Q: The target is the HTH-type transcriptional regulator LrpB from Bacillota: MFDEADLRIVKLLQENSRMSWKEIGEHVHLTGQAVGNRIRRLEEAGVIEQYTVALNEAKLGRTVTAFITVLMKSANHTAFQAFIEKEEIIAEAHRISGDGCYFLKAHTTSLEELDALLNRILKHGNYRVSLSIGKLKPSFP
The starting nanobody is: QVQLVESGGGLVQAEGSLRLSCLVSGDISNVILIGWYRQAPGKQREFVARIDYEDKINYADSVRGRFTISKDNSKKTLYLQMGSLQPEDTAVYYCRLLAQQPYWGQGTQVTVSS

Backbone model:
Amino acid sequence: MFDEADLRIVKLLQENSRMSWKEIGEHVHLTGQAVGNRIRRLEEAGVIEQYTVALNEAKLGRTVTAFITVLMKSANHTAFQAFIEKEEIIAEAHRISGDGCYFLKAHTTSLEELDALLNRILKHGNYRVSLSIGKLKPSFP
Amino acid sequence: QVQLVESGGGLVQAEGSLRLSCLVSGDISNVILIGWYRQAPGKQREFVARIDYEDKINYADSVRGRFTISKDNSKKTLYLQMGSLQPEDTAVYYCRLLAQQPYWGQGTQVTVSS
């Protein structure tokens, strides 16, 4: 069971995960050690899965963002999942409801690179693709 | 739903010219790319030229300077003007449109004799 302070700690970490326990404690009216104990519990419970960074893909040259729905026509999900694992330009992949459906997000440096990825996907299933024309809401602060 | 019909292929002498046409019919929305590919006997299909949704044009290195891609939106037609043709340009030429999914024409044969 997580209380209001636990949820406020999580919110602060989502905004700045480099915030010290002492700083967090000043915001939630706890000592740094109490914050640390709560954070460890959140990590042990799997509420906090990992610490990582968010990137501006466009500034790294990956200016094309695409969303791809894939409909498998064969039962060979194992081969497609292995393909997804190897493709570094696929940033997210979900098995979605429906028979043989996947939802992918990719960042590419060009439309040529996107088209090449789509052709490789076509070996596994049919696809529908949409380009992201503008990001209206960040994933998380 | 979308159909692509190529025309204008044929037999031409080396250094000659041909103009290919691709008539686009059906409901076109959210087009990402439209262009030309070719496949020579015994080879994989290869990119020739494309126009993207921002009207940027790109050519394969092997045809740059010799081929010109264009479109006429009022006629819903894509063109490929091919000049300085060489025997290596002999192939079936395909029109391709990528929207939410890919569409291909049936292809038109271009044969360049020496």
Where do they meet?

A: The target site spans helical residues L111, E112, D115, L118, N119 and L122, strand residues Y127, R128, V129 and L131, and loop residue I133. Numbering is sequential along each chain, without an antibody scheme. Every structure and outcome here is a computed prediction, not a laboratory measurement.

Q: Binder L33 packs against target L111 and D115, and Y53 against L111 and L131, while Q100 hydrogen-bonds to R128 and V129. How would you characterise L33I/Y53L/Q100K?

A: Predicted binding is about unchanged, so the starting design remains the template, meaning the best so far. I33 keeps both contacts, L53 loses target L131, and K100 keeps only the backbone bond to V129. Q100's bond to R128 therefore looks dispensable.

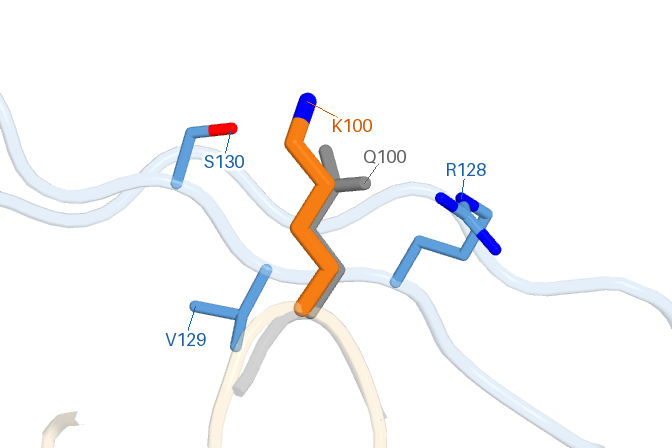
Q100K beside target R128, V129 and S130, with the old side chain gray, the new orange and the target blue. In every panel, a dashed line is a polar contact in that particular model; a bond that most other predictions lack is treated as absent in the text.

Q: Binder I32 touches target L111 and L131, R50 forms a salt bridge with E112, and L98 touches L118 and Y127. Does I32L/R50H/L98Q gain or lose affinity?

A: It loses a great deal of predicted affinity, and no reliable binding arrangement emerges. Weakening a charge pair and making a hydrophobic contact polar could both contribute.

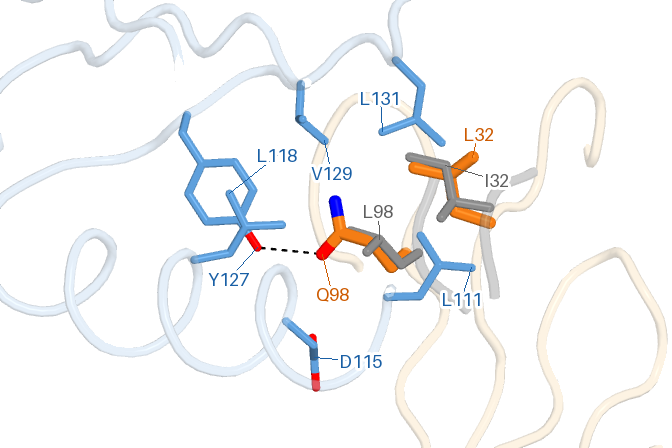
L98Q and I32L near target L111, L118, Y127 and L131.

Q: Binder D52, like I32, rests against target L111. How does I32K/D52M/L98G affect the favourability of binding?

A: It falls sharply in the prediction, leaving the nanobody's placement uncertain. A charge among target leucines and the loss of L98's side chain are plausible causes.

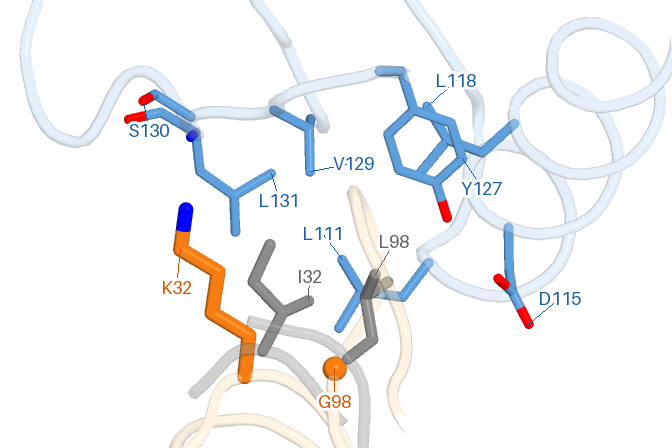
I32K and L98G, overlaid on the template's pose, near target L111, L118, Y127 and L131.

Q: Binder P102 lies against target Y127, and Q100 bonds to R128 and V129. What is the outcome of Q100S/P102Q?

A: Predicted binding improves, and this variant becomes the template. S100 retains the backbone bond to target V129, while Q102 only grazes N119, L122 and Y127. Binder Y37 loses its hydrogen bond to D115. These contacts do not explain the gain.

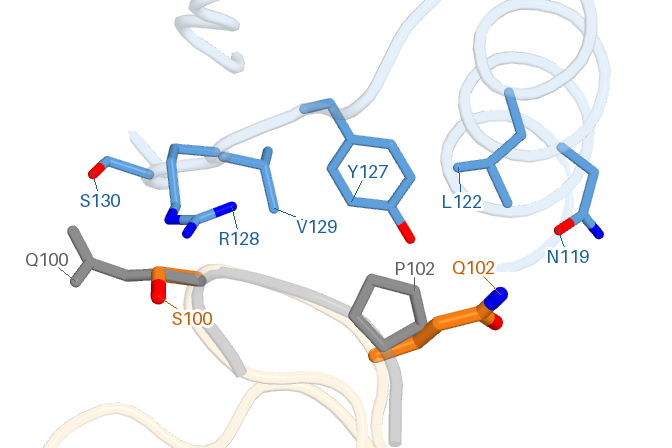
Q100S and P102Q near target N119, L122, Y127, R128 and V129.

Q: Binder R50 pairs with target E112, and A99 brushes V129. Does R50G/A99D gain or lose affinity?

A: It loses predicted affinity. G50 makes no lasting contact, while D99 still brushes V129. The missing salt bridge is the likelier cause, though neither swap is isolated.

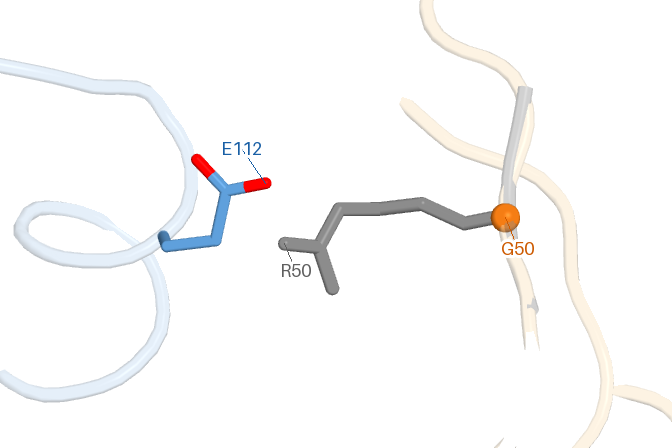
R50G beside target E112.

Q: Binder R50, D52 and S100 meet target E112, L111 and V129, respectively. What does R50Y/D52Y/S100K do to favourability?

A: Computed favourability drops steeply, with no dependable pose. An earlier variant tolerates K100, so suspicion falls on the two bulky tyrosines and the lost charge pair.

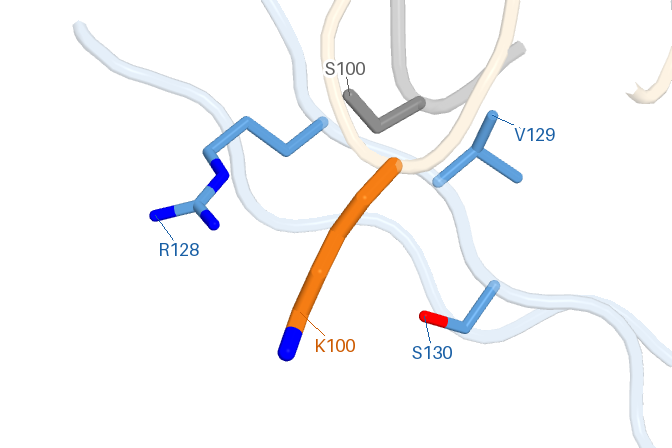
S100K beside target R128, V129 and S130.

Q: Binder L33 sits against target L111 and D115. How would you characterise L33F?

A: Predicted binding improves, and F33 joins the template. It packs against D115, though its L111 contact drops out here. The broader ring may fit this surface better.

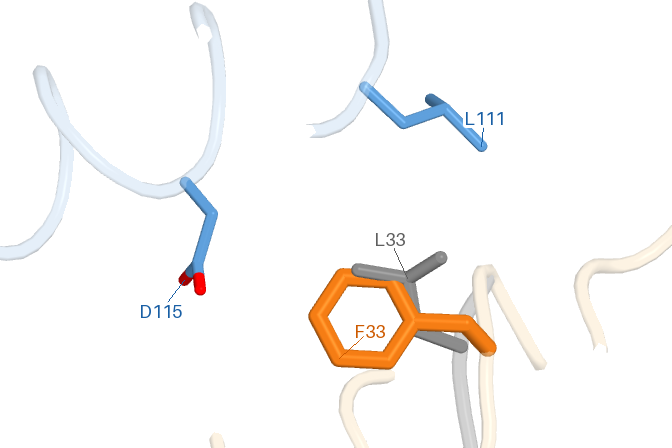
L33F beside target L111 and D115.

Q: Binder I32 now touches target L111, V129 and L131, and S100 bonds to V129's backbone. Does I32W/S100F gain or lose affinity?

A: A large loss is predicted, without a trustworthy pose. Either ring could crowd the target strand.

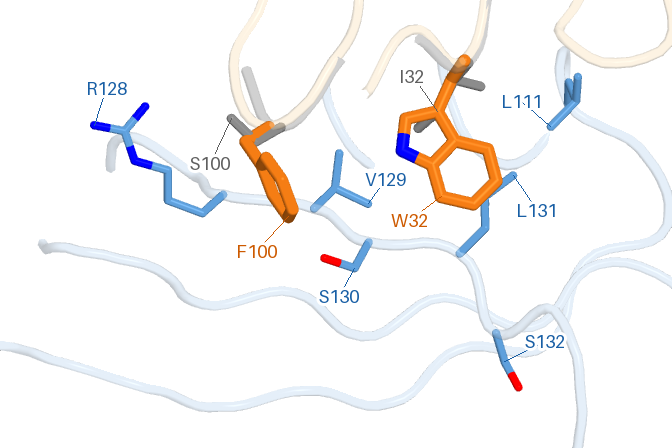
I32W and S100F, overlaid on the template's pose, near target L111, R128, V129 and L131.

Q: Binder F33 covers target D115, and Y53 contacts L111 and L131. How does F33G/Y53F affect favourability?

A: It goes far down in the prediction. G33 has no stable contact, and F53 lies against target L131 and I133. New hydrogen bonds, from binder N30 to V129's backbone and Y37 to D115, do not compensate. Losing the ring at 33 probably matters, given the result for L33F.

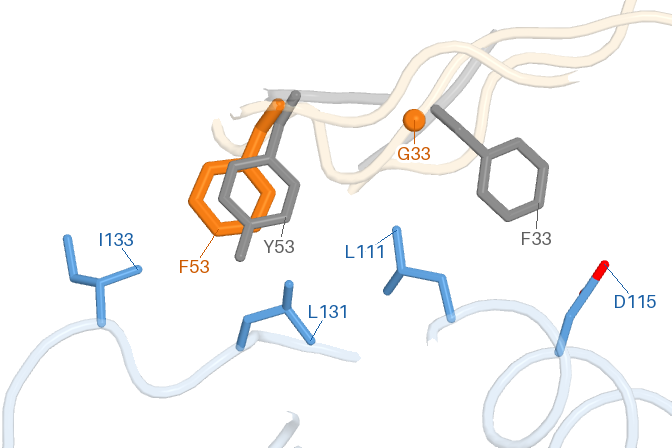
Y53F and F33G near target L111, D115, L131 and I133.

Q: Binder Q101 hydrogen-bonds to target R128, while Q102 skims L122 and Y127. What is the outcome of Q101R/Q102L?

A: Predicted binding is impaired, although binder F33 picks up target L111. L102 remains peripheral. R101 presses against R128, replacing a hydrogen bond with neighbouring positive charges that probably repel.

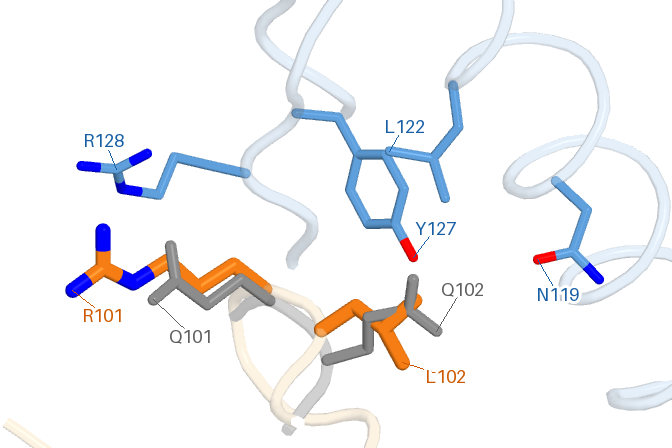
Q101R and Q102L near target L122, Y127 and R128.

Q: Binder D52 leans on target L111. Does D52I gain or lose affinity?

A: It loses heavily in the prediction. I52 still contacts L111, but binder L98 loses target L118. The branched side chain may shift the nanobody, so a hydrophobic neighbour does not guarantee that a hydrophobic swap helps.

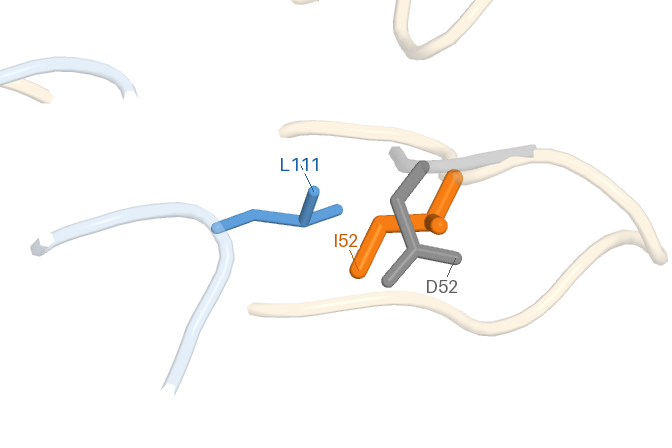
D52I beside target L111.

Q: Binder R96 forms a salt bridge with target D115, while I32 and L98 cover the hydrophobic patches around L111 and L118. How does I32R/R96Y/L98R affect favourability?

A: Computed favourability plunges, and no convincing pose remains. The variant puts charges on nonpolar surfaces and removes a paired one, any of which could hurt.

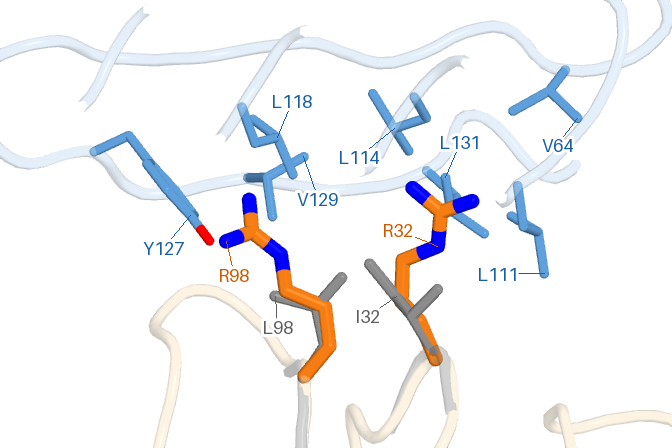
I32R and L98R, overlaid on the template's pose, near target L111, L118, Y127 and L131.

Q: Returning to binder D52, against target L111, how would you characterise D52G?

A: Predicted binding is impaired. G52 hardly reaches L111, binder Y53 trades L111 for I133, and Y37 bonds to D115. Since both isoleucine and glycine do worse, aspartate's shape or polarity may help position this loop.

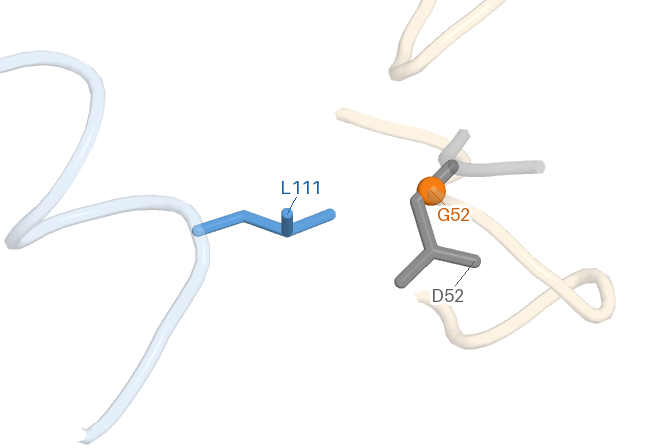
D52G beside target L111.

Q: Binder I32 nestles among target L111, V129 and L131, and R96 pairs with D115. Does I32M/R96Y gain or lose affinity?

A: Predicted affinity is far lower, with the pose unresolved. Methionine stays hydrophobic, which points toward the lost salt bridge, but a poorer fit at 32 is also possible.

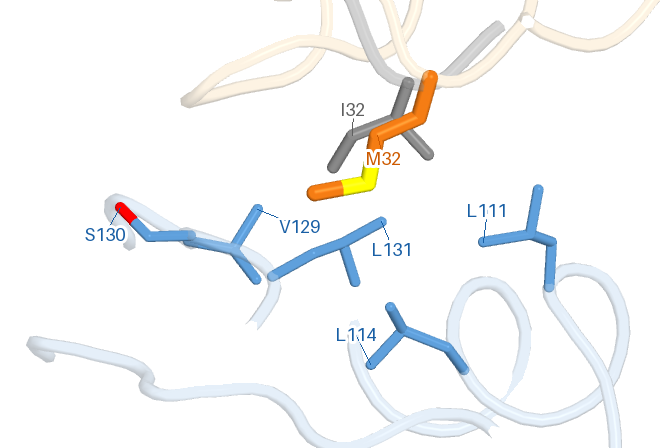
I32M near target L111, V129 and L131.

Q: Binder I28 and N30 make no steady contact, and N58 only brushes target E112. What does I28V/N30G/N58K do to favourability?

A: It goes up in the prediction, and this variant becomes the template. K58 packs against target E112 and forms a salt bridge with it, while V28 and G30 make no lasting contact. Binder R50 keeps its bridge but loses its packing on E112, and Y53 loses L111. The added charge pair is the likeliest benefit, though the other swaps may influence CDR1's shape.

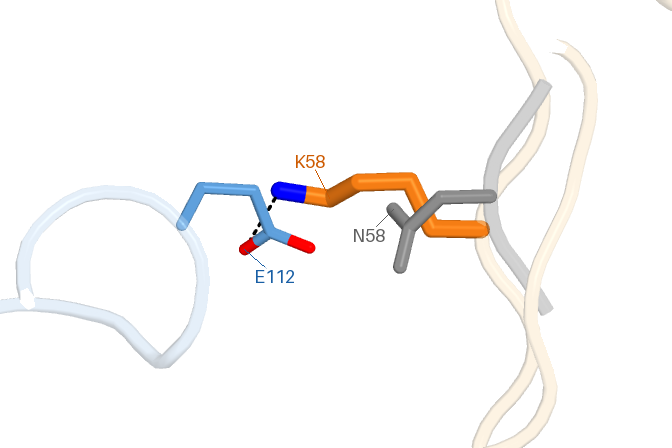
N58K beside target E112.

Q: Which design is best overall?

A: The one carrying I28V/N30G/L33F/N58K/Q100S/P102Q, confidently modelled and predicted to bind far better than the start: QVQLVESGGGLVQAEGSLRLSCLVSGDVSGVIFIGWYRQAPGKQREFVARIDYEDKIKYADSVRGRFTISKDNSKKTLYLQMGSLQPEDTAVYYCRLLASQQYWGQGTQVTVSS

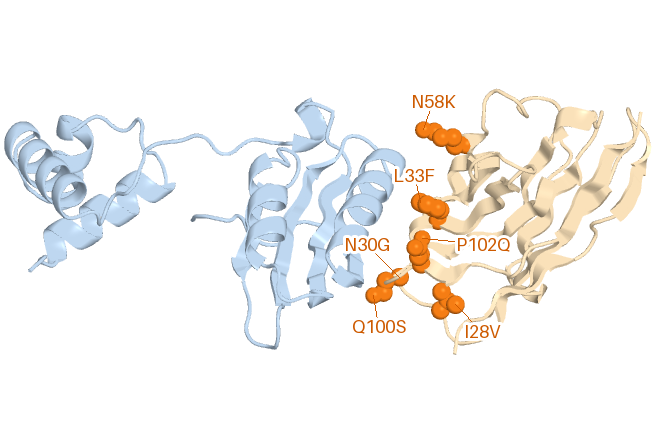
The final complex, with the target pale blue, the binder pale orange and the changed side chains as orange spheres.

Q: What does this target want from a binder?

A: The predictions favour positive side chains facing its acidic helix: binder R50 and K58 at target E112, and R96 at D115. They favour hydrophobic packing alongside, with I32 against target L111, V129 and L131, aromatic F33 against L111 and D115, Y53 against L131, and L98 against L118 and Y127. At the target strand, binder S100 makes a backbone bond to V129 and neutral Q101 hydrogen-bonds to R128.

Single swaps support phenylalanine at 33 and aspartate at 52; the other preferences are inferred from combined swaps. The predictions argue against removing the salt bridges, putting charges at 32 or 98, crowding the strand with large rings, trimming contact residues to glycine, and placing a positive charge at 101 beside target R128.